# Mutating a minibinder against MazE6

Our target was the antitoxin MazE6 from Mycobacterium tuberculosis.

Target sequence: MKTAISLPDETFDRVSRRASELGMSRSEFFTKAAQRYLHELDAQLLTGQIDRALESIHGTDEAEALAVANAYRVLETMDDEW

Starting binder sequence: PSKEERRKRRDQLRDRFIKITRIIYRLAVILANTDPSEEVLNLYDQLVDIQDQIVDYLRDKDGDAAEEAFREFMDIAEELLALLA

Structure prediction before any mutation:
């Protein structure tokens, strides 16, 4: 899909120079930048959703701490090198 | 992505795993103190299954699959909570 956008001249010039340095078209540059920003927004929304659900289900006690400790033990069995 | 970025993603996903563990525990307490419908129990079982899948995805370092599973988990958790309301 093709569309037109209005950008400040300085931003357009910086994008053009940087895209050239990276060996990509301006369209490819904007596509990658937009995809990265959308992914970050989606990640922030998910984190917020989890936190809100957790707050809505109030219940802290010793048994919950044990469940959490078990979850940490599971994570400790995993390779830290990602 | 850089080594720092990969480590950040790992830590974020692991933190979410701890949080959904708390959610599952708190739901279990609610269900133990109520007479939940078959539909509620089925949704709860699905949450436990997804948690198990997330463990596998984290062990395999499959961040994309883990993120998708966390989204599915939250969709089901919200449906379950709506039924309890």
């Amino acid at each position: 899909m093709k569309t037109a956008i209005s950008l400040p001249d300085e931003t357009f010039d910086r994008v053009s120079r940087r895209a050239s340095e990276l060996g990509m078209s301006r369209s490819e540059f904007f596509t990658k930048a937009a995809q990265r920003y959308l992914h970050e927004l989606d990640a922030q929304l998910l984190t917020g959703q989890i936190d809100r659900a957790l707050e809505s289900i109030h219940g802290t006690d010793e048994a919950e701490a044990l469940a959490v400790a078990n979850a940490y033990r599971v994570l400790e069995t995993m390779d830290d090198e990602w | 992505p850089s080594k720092e970025e990969r480590r950040k993603r790992r830590d974020q996903l692991r933190d979410r795993f701890i949080k959904i563990t708390r959610i599952i525990y708190r739901l279990a307490v609610i269900l133990a103190n109520t007479d939940p419908s078959e539909e509620v129990l089925n949704l709860y079982d699905q949450l436990v299954d997804i948690q198990d899948q997330i463990v596998d995805y984290l062990r395999d370092k499959d961040g994309d699959a883990a993120e998708e599973a966390f989204r599915e988990f939250m969709d089901i958790a919200e449906e379950l909570l709506a039924l309890l309301a």

Every structure and every effect on binding that follows came from computed models of the complex, and none was measured.

## F17Y+A28G+R71Y

Let's begin with binder mutant F17Y+A28G+R71Y, which was predicted to be neutral relative to the starting design, our first reference. Y17 lay against target A71 and L75, as phenylalanine had, and position 28 made no lasting contact either way. Y71 kept arginine's contact with target L46 and added a hydrogen bond to the backbone of target D42. The set brought no net gain, so the reference stayed.

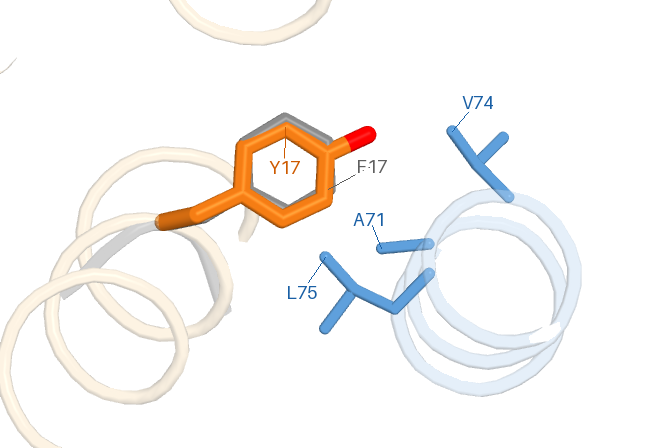
F17Y beside target A71, V74 and L75, with the old side chain gray, the new one orange and target residues blue. Only one of the repeated predictions is pictured each time, with dashes for its possible hydrogen bonds; only those that persist from model to model count as bonds in the text.

## K19Y+Y25H+L58M

K19Y+Y25H+L58M also left predicted binding about the same, although the binder shifted. Position 19 traded a salt bridge with target D51 and packing against I50 and L54 for contacts with target A43, L46 and T47. H25 stayed beside target A63 and E64, and M58, like leucine, met target M78 and W82. Gains may have offset losses.

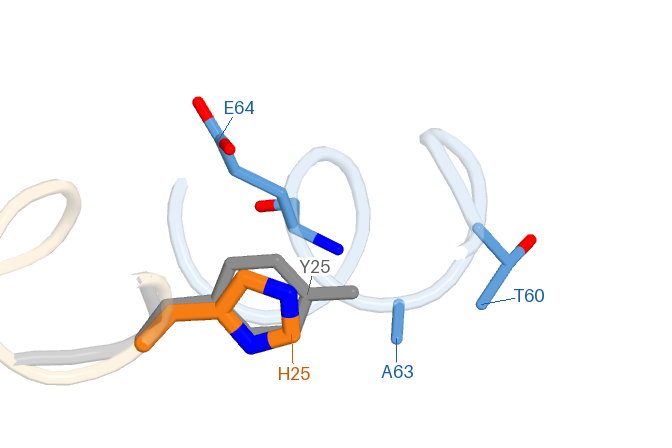
Y25H near target T60, A63 and E64, with the old binder overlaid on the new pose.

## K3N+R10W+K61D

The mutant K3N+R10W+K61D was predicted to be severely deleterious. In the reference, these three basic residues had engaged the target's acidic tail: K3 and K61 formed salt bridges with target E81 and D79, respectively, while R10 held target D80 and W82. The mutant could not be placed reliably, so its contacts were unknown. Removing three positive charges and adding a negative one probably spoiled the electrostatic match.

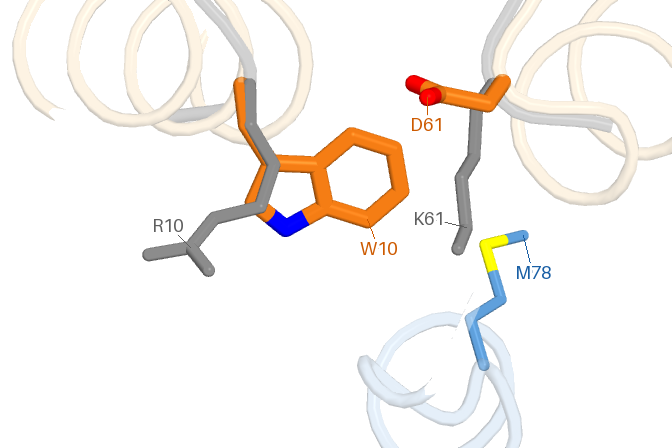
K61D and R10W with target M78, the old binder overlaid on the new pose.

## R6A+R16A+R71L

For R6A+R16A+R71L, the prediction was slightly impaired binding. A6 still touched target W82 but lost the hydrogen bond to its backbone. A16 gave up target A43, L46 and I50, and in the shifted pose position 71 met target H39 instead of L46. Alanine may have been too short at either site, but the three effects could not be separated.

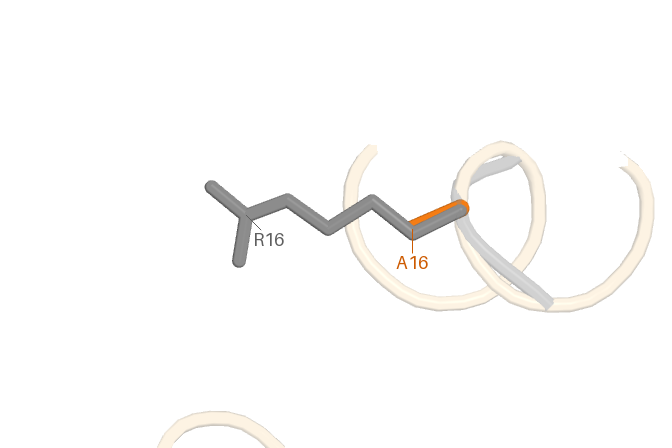
R16A, with the old binder overlaid on the new pose and no target residue close enough to draw.

## N33H

On its own, N33H was predicted to be mildly deleterious. Asparagine had made no stable contact, whereas histidine reached target I57. But the binder moved, and its R16 lost hold of target A43 and L46. One new contact apparently cost more elsewhere than it supplied.

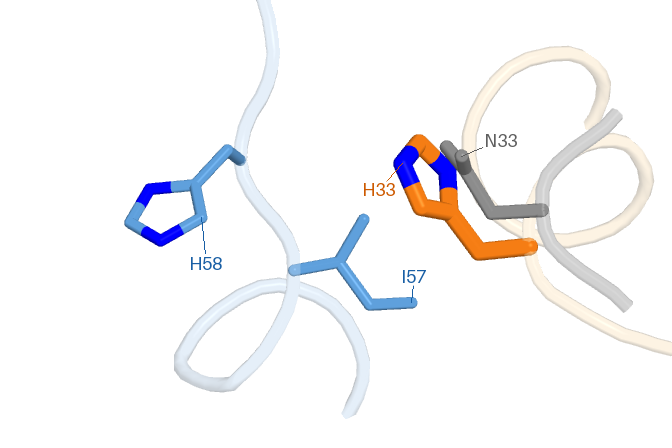
N33H near target I57 and H58, with the old binder overlaid on the new pose.

## R10N

R10N was predicted to impair binding greatly. Arginine had hydrogen-bonded to the backbone of target D80 and rested against both D80 and W82. Asparagine reached only W82, the pose changed, and binder R14 lost its bond to the backbone of target D79. Here we had a single mutation, and so good reason to infer that the acidic tail favored a long, positive side chain at position 10.

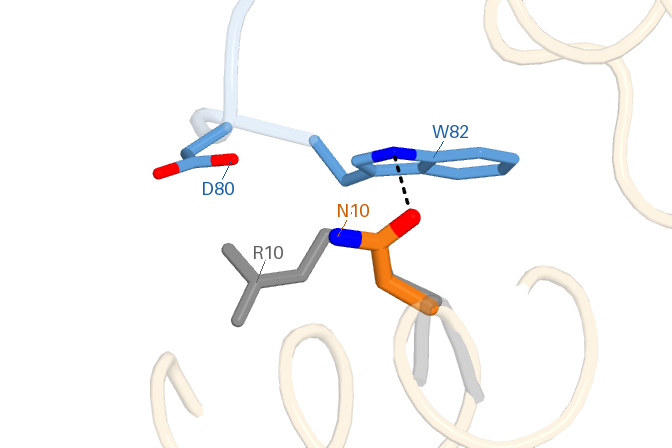
R10N near target D80 and W82, with the old binder overlaid on the new pose.

## F17Y+A28G+V29T

F17Y+A28G+V29T was predicted to improve binding, and all three mutations entered the new reference. Y17 retained target A71 and L75, and G28 still had no steady partner. T29, unlike valine, touched G59 in the target's central loop, while binder I23, R26 and I30 gained contacts along that loop. Recall that F17Y+A28G had been neutral alongside R71Y. That pointed toward V29T, perhaps because a small polar residue suited the loop, though it was never tested alone.

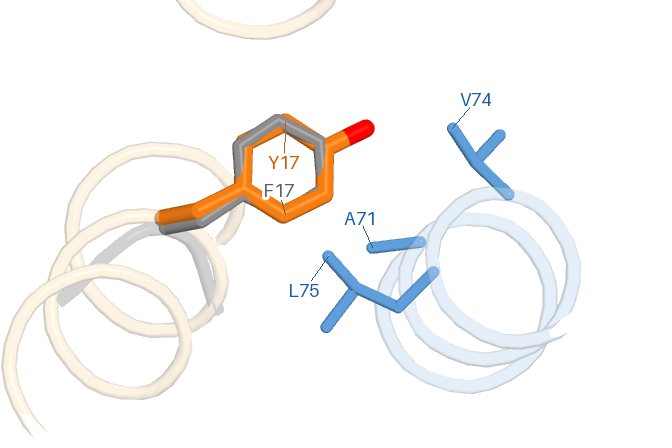
F17Y beside target A71, V74 and L75.

## K8A+R14Y+R71D

Against that new reference, K8A+R14Y+R71D was predicted to be strongly deleterious. K8 had only grazed target E40, and alanine found no partner. Y14 kept target L75 but replaced the salt bridge to target D80 with a hydrogen bond. D71 lost target L46, and the binder shifted. A short, acidic side chain plausibly fitted poorly near target L46 and D42, but the blame could not be assigned to it alone.

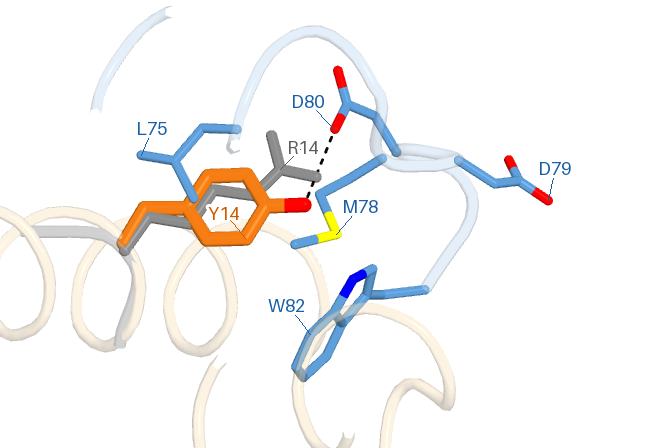
R14Y among target L75, M78, D79, D80 and W82, with the old binder overlaid on the new pose.

## R16L

A slight benefit was predicted for R16L, which was carried into the reference. Leucine gave up arginine's hydrogen bond to the backbone of target A43, kept target L46 and I50, and added T47 on the same helix. Binder F70 also came against target L46. This largely nonpolar patch seemed to prefer a hydrophobic partner to a charged one.

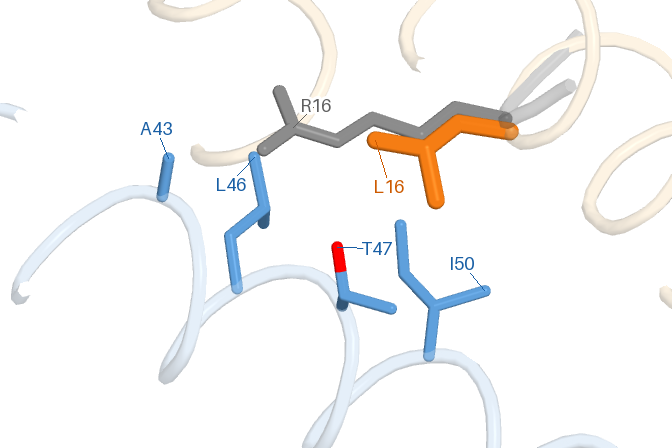
R16L beside target A43, L46, T47 and I50.

## R9A+Q12R+R71Y

R9A+Q12R+R71Y came out neutral in the prediction and was not kept. A9 lost a hydrogen bond to target H39, while R12 and Y71 gained bonds to the target backbone at A43 and D42, respectively. Notice that adding hydrogen bonds did not automatically make a better design.

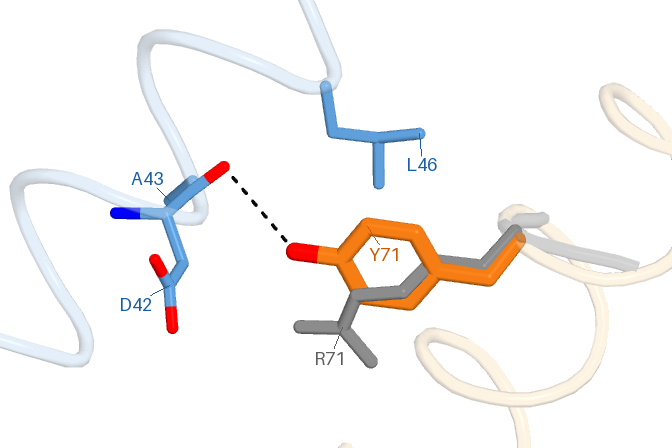
R71Y beside target D42, A43 and L46.

## R14Y+I20A+Y25A

R14Y+I20A+Y25A was predicted neither to improve nor to impair binding. Y14 again exchanged the salt bridge with target D80 for a hydrogen bond and lay against target L75 and M78. A20 lost only a glancing contact with target I50, and A25 kept just target E64. Since R14Y was tolerated here, it was probably not the sole cause of the large loss predicted with K8A and R71D.

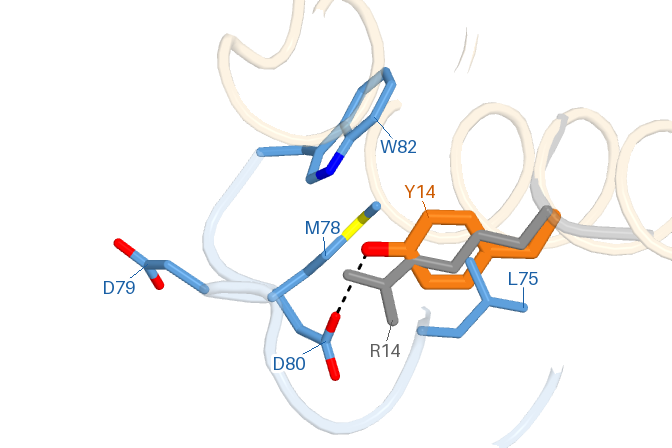
R14Y among target L75, M78, D79, D80 and W82.

## Y17F

The reversion Y17F was predicted to be beneficial and became the reference. Both rings sat against target A71 and L75, so the contacts did not explain the difference. One possibility was that tyrosine's hydroxyl was costly to bury on a nonpolar surface. The earlier triple mutant had seemingly improved despite F17Y, which is why it pays to retest mutations individually.

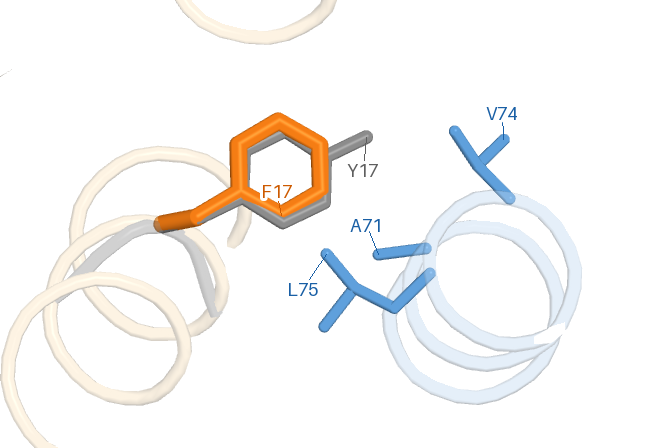
Y17F beside target A71, V74 and L75.

## R71Y

Taken alone, R71Y was predicted to be neutral. Tyrosine again held target L46 and bonded to the backbone of target D42, but binder E67 lost its contacts with target H39. Either an aromatic ring or arginine's long aliphatic stem appeared adequate against L46, and arginine stayed.

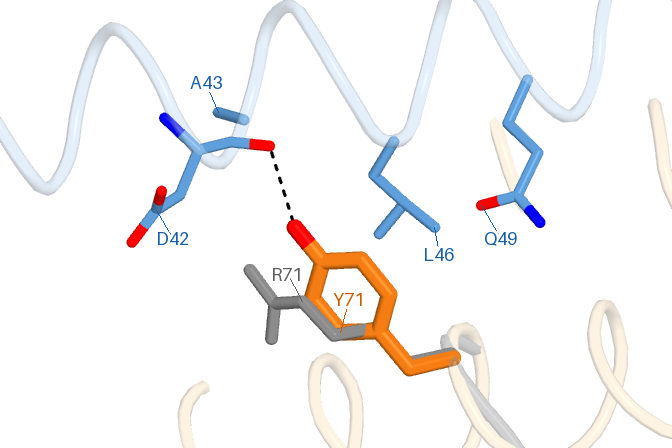
R71Y beside target D42, A43, L46 and Q49.

## G63A

G63A made no appreciable difference to predicted binding. Glycine and alanine both merely brushed target W82. Alanine generally favors a helix more than glycine does, but the extra methyl group offered no evident advantage at this spot in the binder's third helix.

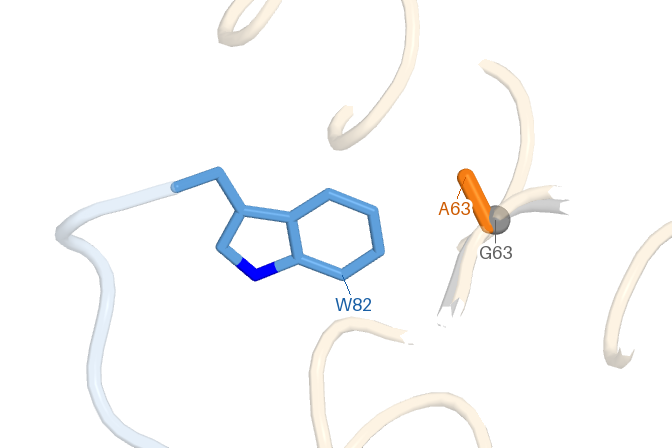
G63A near target W82.

## E67Y

With E67Y, the predicted effect was neutral. Glutamate had hydrogen-bonded to target H39; tyrosine lost that bond but spread across target H39, A43 and L46. Broader packing may simply have compensated for the missing polar interaction.

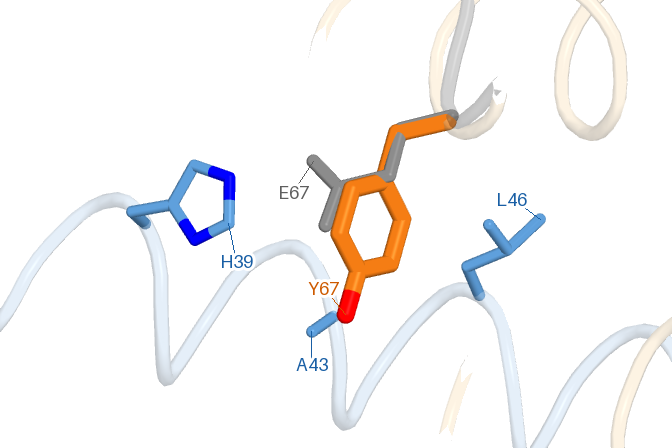
E67Y beside target H39, A43 and L46.

## L58I

L58I was likewise predicted to be neutral. Both isomers nestled against target M78 and W82, as methionine had earlier. Binder V55 gained a contact with target M78, while binder R14 and R59 lost hydrogen bonds. Hydrophobic character seemed to matter more here than exact shape.

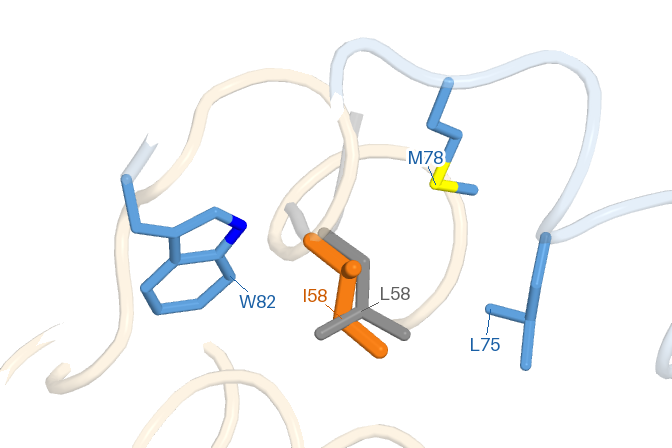
L58I beside target L75, M78 and W82.

## L16R

The reversion L16R was predicted to impair binding, so leucine remained. Arginine hydrogen-bonded to target T47 and the A43 backbone, and still touched target L46 and I50. Elsewhere, however, binder R9, R10 and K19 lost contacts. We had now seen the substitution in both directions, and both suggested that a nonpolar fit here outweighed extra hydrogen bonds.

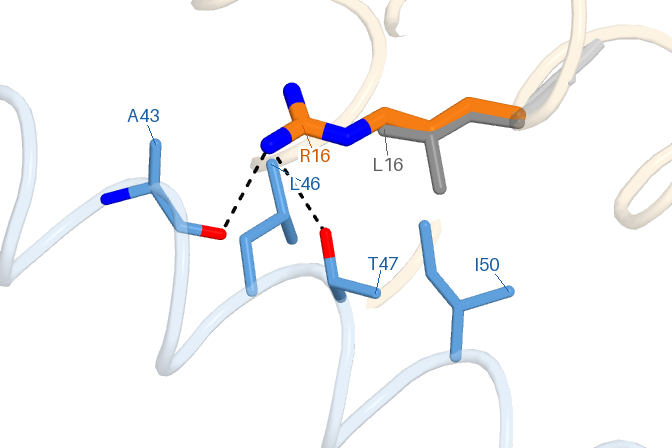
L16R beside target A43, L46, T47 and I50.

## Y25L

Predicted binding was essentially unchanged by Y25L. Tyrosine had covered target A63, E64 and A67, whereas leucine reached only E64. Histidine and alanine had also appeared at this position in neutral mutants, so the large ring probably contributed less than its contacts implied.

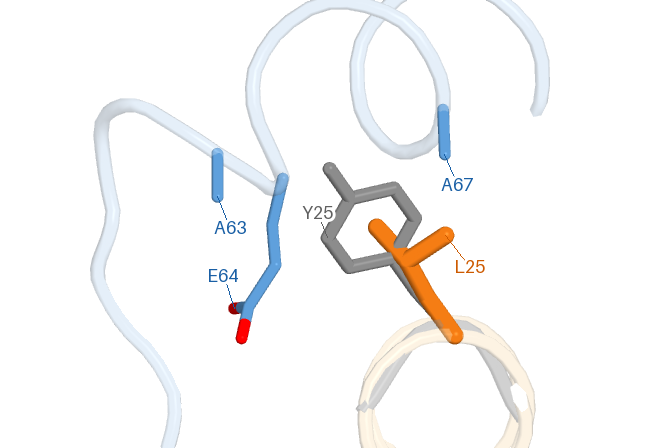
Y25L beside target A63, E64 and A67.

## F17Y+N33H+R71Y

F17Y+N33H+R71Y was predicted to be neutral, leaving the reference in place. Y17 kept target A71 and L75, H33 found no lasting partner, and Y71 made its familiar contacts with target D42 and L46. Single mutants had favored F17 and, slightly, N33, and the contacts did not explain why no penalty appeared here. The effects were apparently not simply additive.

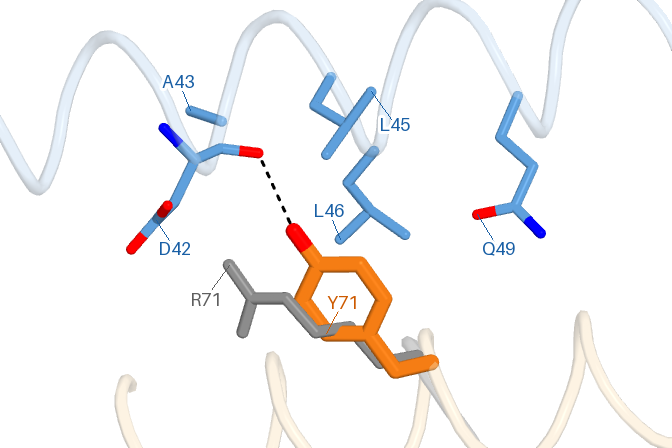
R71Y beside target D42, A43, L45, L46 and Q49.

## R16L+A28G+V29T

The best design overall carried R16L+A28G+V29T and was predicted to bind far better than the starting design, with a confidently modelled interface.

Final binder sequence: PSKEERRKRRDQLRDLFIKITRIIYRLGTILANTDPSEEVLNLYDQLVDIQDQIVDYLRDKDGDAAEEAFREFMDIAEELLALLA

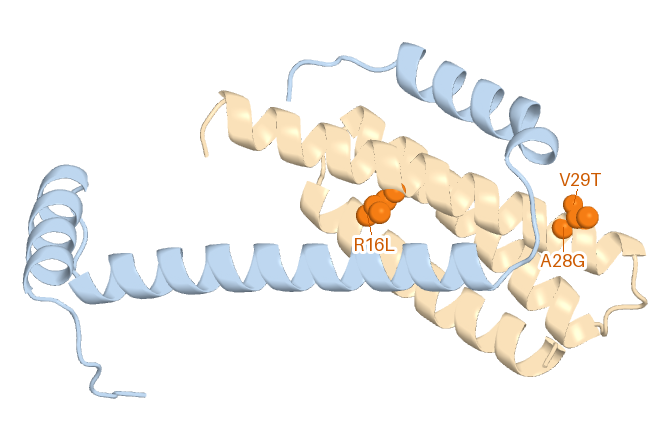
The whole final complex, with the target pale blue, the binder pale orange and the side chains that differ from the start as orange spheres.

So what did the predictions favor against MazE6? At the target's acidic tail, they favored basic binder residues. The clearest case was R10, with R6, R14 and K61 also engaging that stretch. Next to them, binder L13 and L58 supplied hydrophobic contact with target W82.

Along the target's helices, they favored nonpolar side chains: leucine at binder position 16 against target L46 and I50, and phenylalanine over tyrosine at 17 against target A71 and L75. Binder K19 and R22 added salt bridges to target D51 and E64, and binder R26 gripped the backbone at the start of the central loop. Nearby, G28 and T29 were favored together, although neither held a steady target contact in the final model. Binder positions 25, 58, 63 and 67 tolerated the substitutions tried, and 71 accepted tyrosine.

The changes to avoid, by these predictions, were shortening R10 to asparagine, stripping several positive charges from opposite the tail, and returning arginine to position 16. Aspartate at 71 and histidine at 33 were more tentative risks. And a new contact deserved caution whenever the binder moved to make it, since no mutant with a shifted pose was predicted to improve binding.